Researcher: The target is the small subunit of nitrite reductase (NAD(P)H) from Paenibacillaceae.

Target sequence: MNVTQTEVYVGQVQDFLMQIGRVVVVGDTELAIFRTSDDTLYAVENSSPHPKGGPLAEGIVSGYYLYDPLHDWKIDLRSGEVQAPDRGTAVTYPVIVEGDRVKVCLRHQAIPVELK

Starting minibinder: MPDFDEAMGNVRLARRLANEAKAKGNLEAAREVVIKYFDEFVEKYGDEKNPETRIIIRRIMRKFLRLLREVA

Folding the sequences together gives this model.
């Protein structure tokens, strides 16, 4: 059985408070999902690209930038790119909004298939 | 070291205005006020490079975030 990219329902838009991150766990993937003040939703893996790691969900969001809660790195939510003078990339996932339903696109083989 | 007394005053002002809106039953207005002051603070200080100063800025950002959660 082959696994392709999967759209996973993660909630309704109103479940995501503006500028406040929310943790959503899908299988083995822990997501941090943010709603910006222009009602755009962004999803990243809840793991800082900083060498010391740490969660991102309690980070501070303004515009499309996320400020890492432990390390103060500024991260562009659109690309995951850490802004200068720091360097790194957060893992991002596409978000699909259909009406008030929010889905996240997991990567190829996002849900492992157990073979018999 | 930047002077953050104005920033702390804005946290208190945002709280007062948000509580006034909340008392009138307007949670949307309360959130809008907090977001406005929050975004203005981040606009002014979000690009700070100095590590010691960034710690203080994060503390103030968390005060705004806590307030935003209280009116959510």
């Amino acid at each position: 059985m082959n696994v392709t990219q999967t759209e996973v329902y993660v909630g309704q838009v109103q479940d995501f408070l503006m500028q406040i991150g929310r943790v959503v766990v899908v299988g083995d993937t822990e997501l941090a999902i943010f709603r910006t003040s222009d009602d755009t939703l962004y999803a990243v893996e809840n793991s800082s690209p900083h060498p010391k790691g740490g969660p991102l969900a309690e980070g501070i969001v303004s515009g499309y930038y996320l400020y890492d809660p432990l390390h103060d790195w500024k991260i562009d939510l659109r690309s995951g790119e850490v802004q200068a003078p720091d360097r790194g990339t957060a893992v991002t996932y596409p978000v699909i909004v259909e009406g008030d339903r929010v889905k996240v696109c997991l990567r190829h083989q996002a849900i492992p298939v157990e073979l018999k | 070291m930047p002077d953050f007394d104005e920033a702390m005053g804005n946290v208190r002002l945002a709280r007062r205005l948000a509580n006034e809106a909340k008392a009138k039953g307007n949670l949307e207005a309360a959130r809008e006020v907090v977001i406005k002051y929050f975004d203005e603070f981040v606009e002014k200080y979000g690009d700070e490079k100095n590590p010691e100063t960034r710690i203080i800025i994060r503390r103030i950002m968390r005060k705004f975030l806590r307030l935003l959660r209280e009116v959510a």

Modeller: Every structure and binding outcome here comes from prediction, not measurement.

Researcher: Consider I35F in the binder. Does it raise, lower or preserve predicted binding?

Modeller: It preserves it, so the starting design remains the incumbent. In helix 2, I35 rests against the target's M18. The larger ring also reaches Q19 and I20 on that loop, but the wider contact brings no evident advantage.

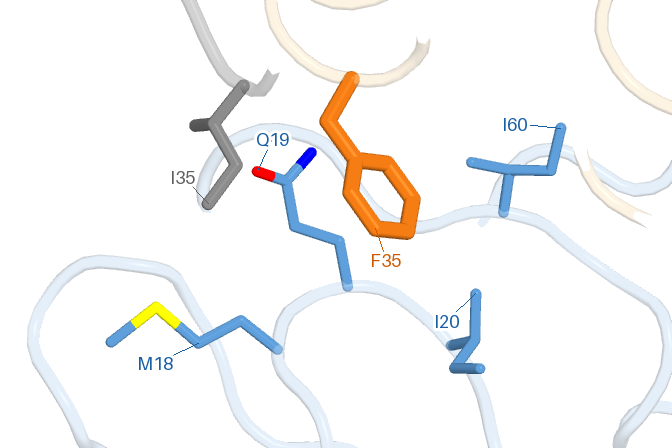
I35F beside target M18, Q19, I20 and I60, with the old side chain gray, the new one orange and target residues blue. In every panel, a dashed line is a polar contact in that particular model; the text follows the consensus of the predictions, so the two can differ.

Researcher: Will R54T let the binder engage the target more strongly?

Modeller: No, less strongly by prediction, so it is dropped. From helix 3, R54 hydrogen-bonds to the backbone of target D72 and forms a salt bridge with D86. Short, neutral threonine probably can do neither, though the variant has no reliable pose to inspect.

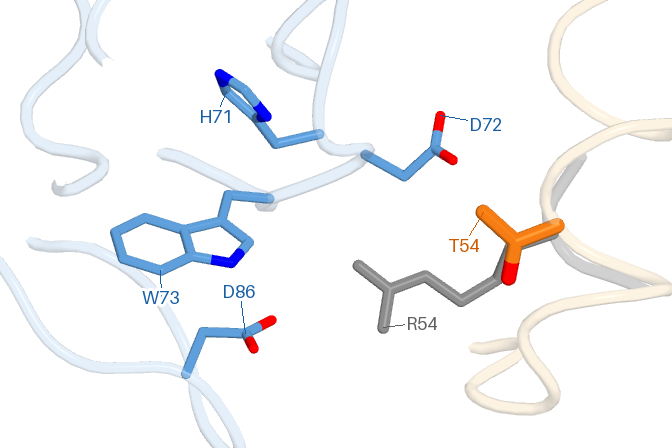
R54T overlaid on the earlier pose, near target H71, D72, W73 and D86.

Researcher: What happens if we go with V42I, E43A and M61A?

Modeller: Predicted binding gets much weaker, and the incumbent stays. Binder V42 lies against target S62 and Y67, M61 covers target I60, and E43 has no lasting contact. Alanine could leave a hydrophobic gap, or isoleucine could crowd its neighbours, but the pose is uncertain and the replacements cannot be separated.

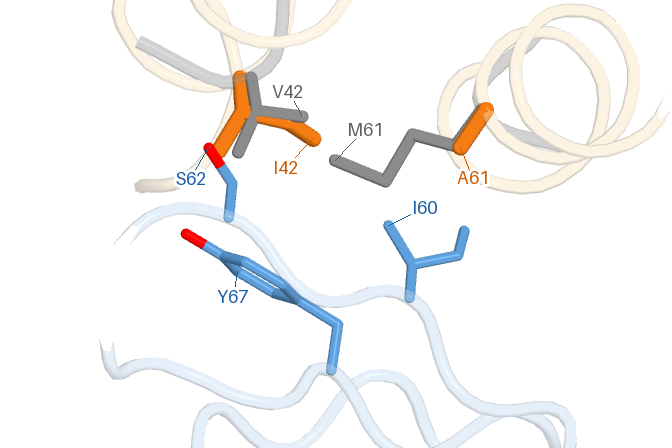
V42I and M61A overlaid on the earlier pose, near target I60, S62 and Y67.

Researcher: Should L65Q go into the next round?

Modeller: Yes, it is predicted to boost binding greatly and becomes the incumbent. In helix 3, L65 only grazes the target's Q19, I20, E58 and G59. Glutamine settles against E58 and hydrogen-bonds to its backbone. An amide likely suits this exposed loop backbone, to which leucine's side chain offers no polar partner.

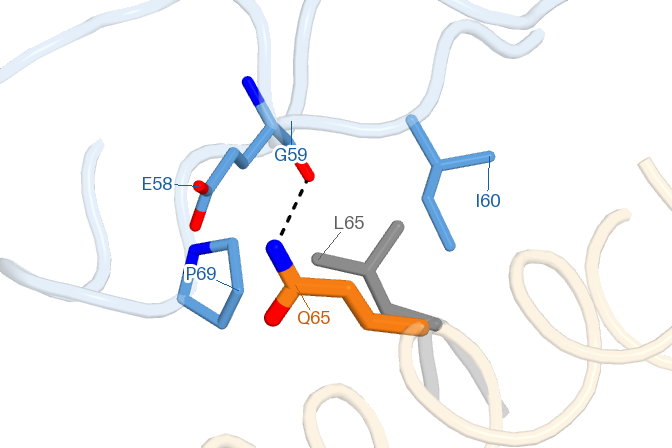
L65Q near target E58, G59, I60 and P69.

Researcher: If we make I35M, D39S and D47E, do we lose affinity?

Modeller: Yes, predicted affinity falls sharply, so we keep none of them. Methionine loosens the packing I35 had on target M18 and Q19. Serine gives up D39's hydrogen bonds to target Q19 and S62, and glutamate loses D47's salt bridge with target K74. The binder shifts too, and no single replacement can be blamed.

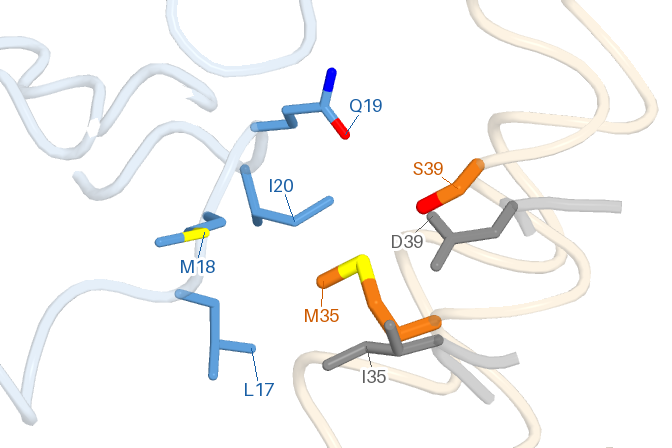
D39S and I35M near target L17, M18, Q19 and I20.

Researcher: Consider R12K. Does predicted binding rise, fall or hold?

Modeller: It holds, and the incumbent is unchanged. This helix 1 position makes no steady contact with the target as either residue, and the positive charge is conserved.

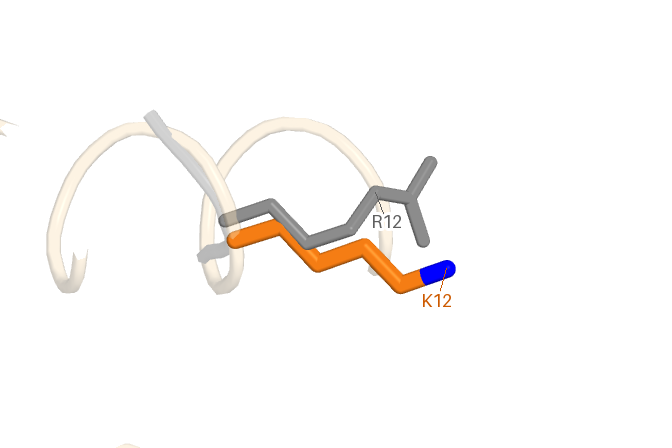
R12K, with no target residue close enough to draw.

Researcher: Will R54K make the binder engage more strongly?

Modeller: No, far less strongly in the prediction, so arginine stays. In the incumbent, R54 forms salt bridges with target D72 and D86 and hydrogen-bonds to the D72 backbone. Lysine merely rests against D72. Charge alone seems insufficient: arginine's longer reach and broad guanidinium group probably matter.

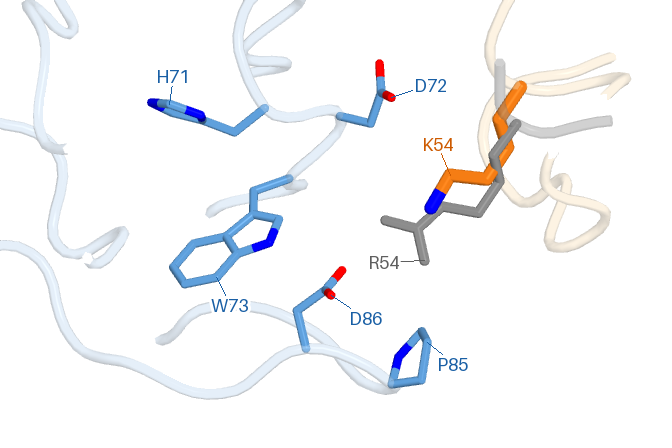
R54K near target H71, D72, W73, P85 and D86.

Researcher: What happens with D47Y, R58H and R62L?

Modeller: Binding is predicted to weaken greatly, and the set is discarded. Tyrosine trades D47's salt bridge with target K74 for packing from Y67 to P85 and hydrogen bonds to D86 and the Q83 backbone. Meanwhile histidine loses R58's contact with target P69 and D72, leucine loses R62's with P69, and the pose shifts. One residue's rich contacts need not make a better interface.

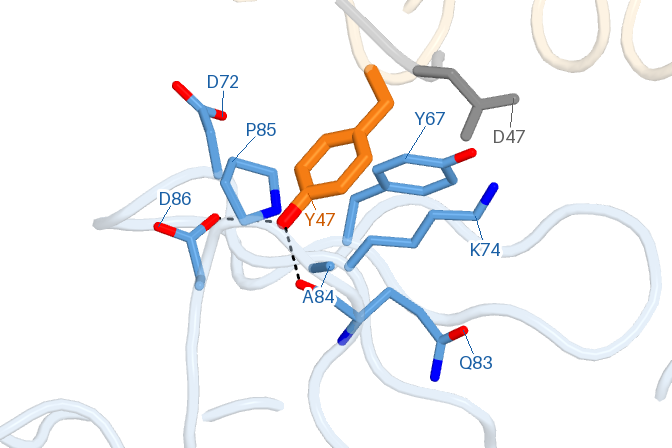
D47Y among target Y67, D72, K74, Q83, A84, P85 and D86.

Researcher: Should D47E alone go forward?

Modeller: It is optional; predicted binding seems unaffected, and the incumbent stands. From this binder loop, either acid can pair with target K74. The pose adjusts, with contacts gained and lost elsewhere. So D47E by itself does not reproduce the drop seen alongside I35M and D39S.

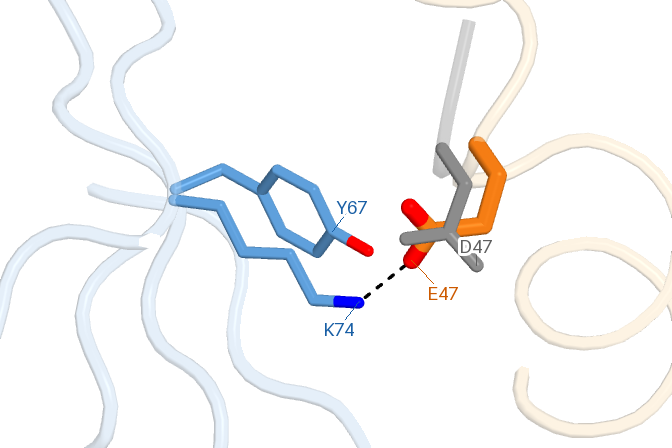
D47E near target Y67 and K74.

Researcher: If we make R54P, do we lose affinity?

Modeller: Yes, a great deal by prediction, so it is rejected. Proline cannot supply arginine's bonds to target D72 and D86, and it may distort helix 3. No dependable pose emerges to distinguish those explanations.

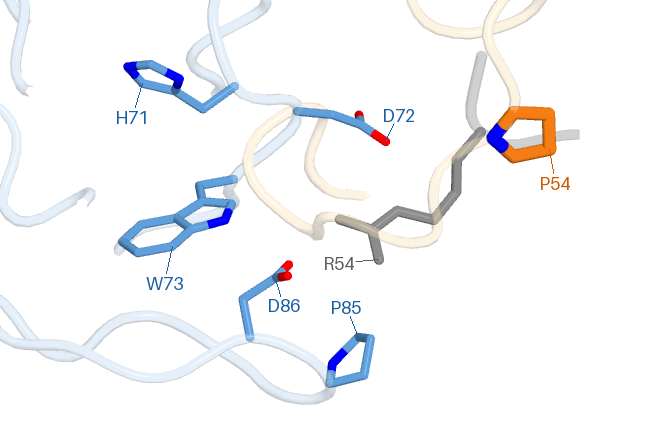
R54P overlaid on the earlier pose, near target H71, D72, W73, P85 and D86.

Researcher: Consider D39Y. Does it raise, lower or preserve binding?

Modeller: It preserves predicted binding, and we stay with aspartate. The hydrogen bonds from D39 to target Q19 and S62 vanish, and tyrosine finds no stable partner. The contacts do not explain the tie. The binder adopts a different pose, so those bonds may still matter in the original one.

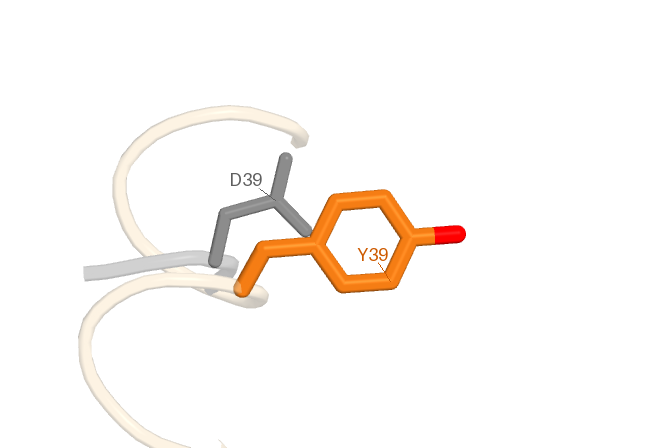
D39Y, with no target residue close enough to draw.

Researcher: Will R31I, K44R and M61A strengthen engagement?

Modeller: No, it is predicted to be far weaker, and the incumbent holds. Binder R31 leans on target L17, M61 now lies on target Y67, and K44 has no consistent contact. The variant cannot be placed with confidence. Both sets containing M61A fare badly, which casts suspicion on it without isolating it.

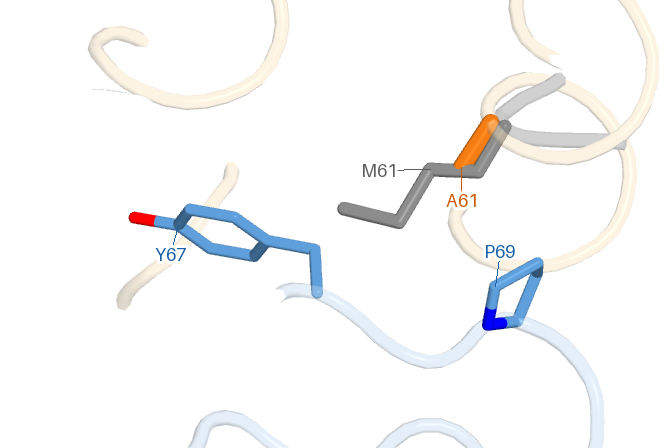
M61A overlaid on the earlier pose, near target Y67 and P69.

Researcher: What happens if we go with F38L, Y45W and R58K?

Modeller: Predicted binding improves, making this the incumbent. Leucine has only glancing contacts where F38 packed on target I60, S62 and Y67. Position 45 stays clear of the target, and lysine keeps R58's contact with target D72 but not P69. As the pose shifts, binder M61 meets target I60, R69 meets I20, and Q65 hydrogen-bonds to the G59 backbone, while R54 loses its bonds to D86 and the D72 backbone. The reseating may explain the gain, but the credit belongs to the set.

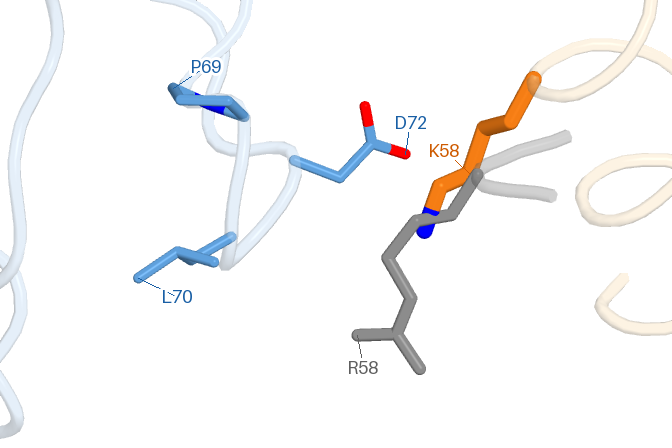
R58K near target P69, L70 and D72.

Researcher: Should I35H go into the next round?

Modeller: No, it is predicted to undermine binding badly. Histidine keeps isoleucine's packing on target M18 and Q19 and even adds a hydrogen bond to Q19, so the contacts do not account for the loss. Since phenylalanine was tolerated, the cost may lie in partly burying a polar ring.

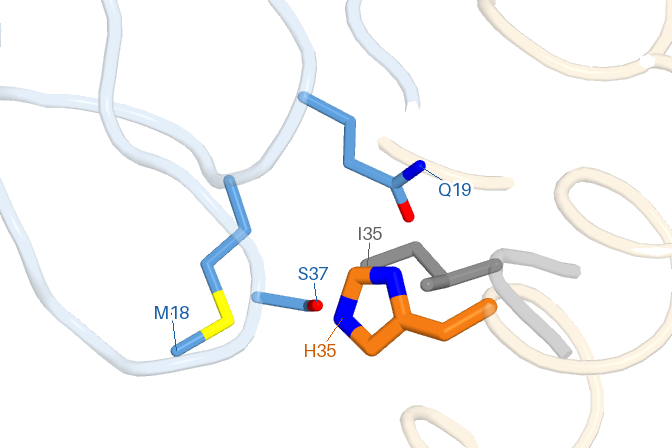
I35H near target M18, Q19 and S37.

Researcher: If we make R62D, do we lose affinity?

Modeller: No, predicted affinity is kept, though the replacement is not. Binder R62 only brushes target I60 and P69, and aspartate brushes I60. Such a marginal position apparently tolerates even a charge reversal.

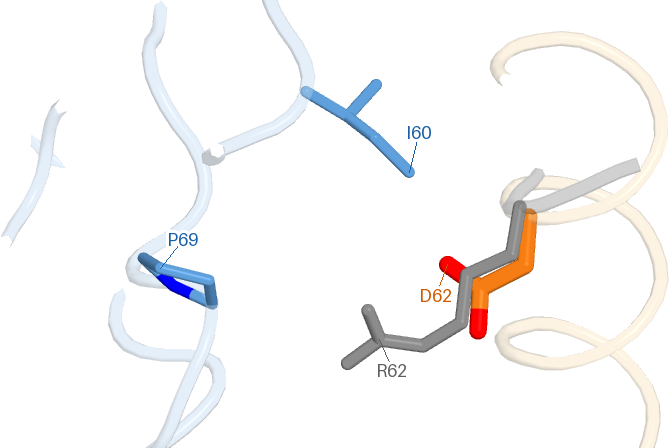
R62D near target I60 and P69.

Researcher: Consider A72Q. Does predicted binding rise, fall or hold?

Modeller: It rises, and this becomes the incumbent. At the binder's C-terminus, alanine touches target L17. Glutamine extends that packing to M18 and hydrogen-bonds to the M18 backbone, while binder D47 gains a hydrogen bond to target Y67. As at position 65, a long amide seems well suited to exposed loop backbone.

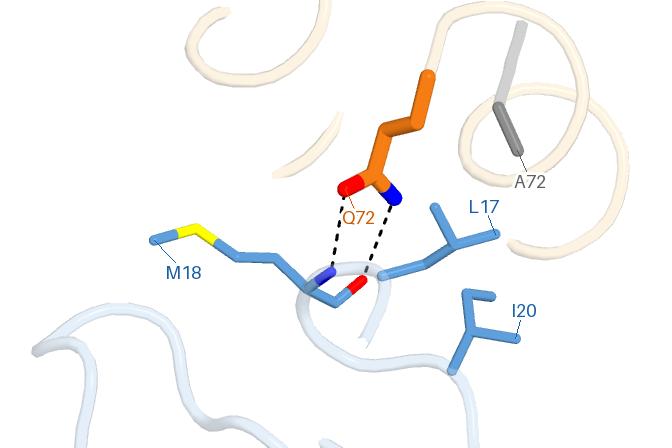
A72Q near target L17, M18 and I20.

Researcher: Will L38Q, D39E and R62E let the binder engage more strongly?

Modeller: No, far less strongly by prediction, so all are dropped. The binder takes another pose in which none of these positions holds a contact. D39's hydrogen bonds to target Q19 and S62 disappear, as do the light touches of L38 and R62 around target I60. Which replacement is responsible is unresolved.

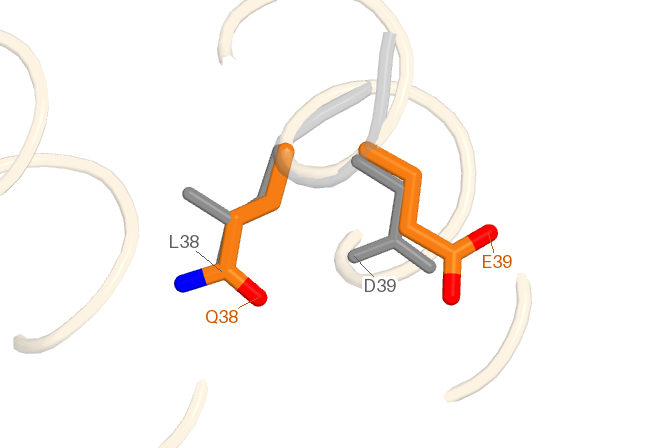
D39E and L38Q, with no target residue close enough to draw.

Researcher: Which design comes out best overall?

Modeller: The one carrying F38L, Y45W, R58K, L65Q and A72Q. It is predicted to bind far better than the start, with a confidently modelled interface.

Final sequence: MPDFDEAMGNVRLARRLANEAKAKGNLEAAREVVIKYLDEFVEKWGDEKNPETRIIIKRIMRKFQRLLREVQ

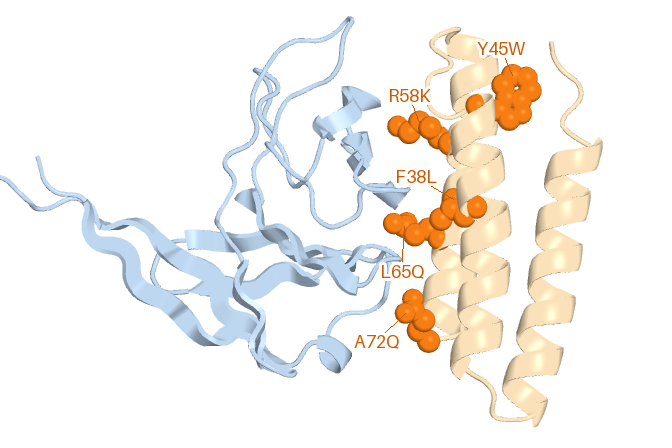
The final complex, with the target pale blue, the binder pale orange and side chains that differ from the start as orange spheres.

Researcher: What does this target want from a binder?

Modeller: The predictions favor glutamines at binder positions 65 and 72, bonding to the target backbone at E58 and G59, and at M18. They favor complementary charges: arginine at 54 and, with less direct evidence, lysine at 58 facing target D72, plus an acid at 47 facing K74. Binder K49 also pairs with target D86, though no step tests it.

Position 35 seems to need a hydrophobic residue, isoleucine or phenylalanine, against target M18. The modelled interface also rests on binder V42 against target S62 and Y67, M61 against I60, L68 and R69 against I20, and D39 hydrogen-bonding to Q19 and S62. Positions 12 and 62 tolerate the single replacements tried.

The predictions argue against threonine, lysine or proline at 54 and histidine at 35. More tentatively, they discourage trimming M61 to alanine or changing several interface residues in ways that give up their polar partners.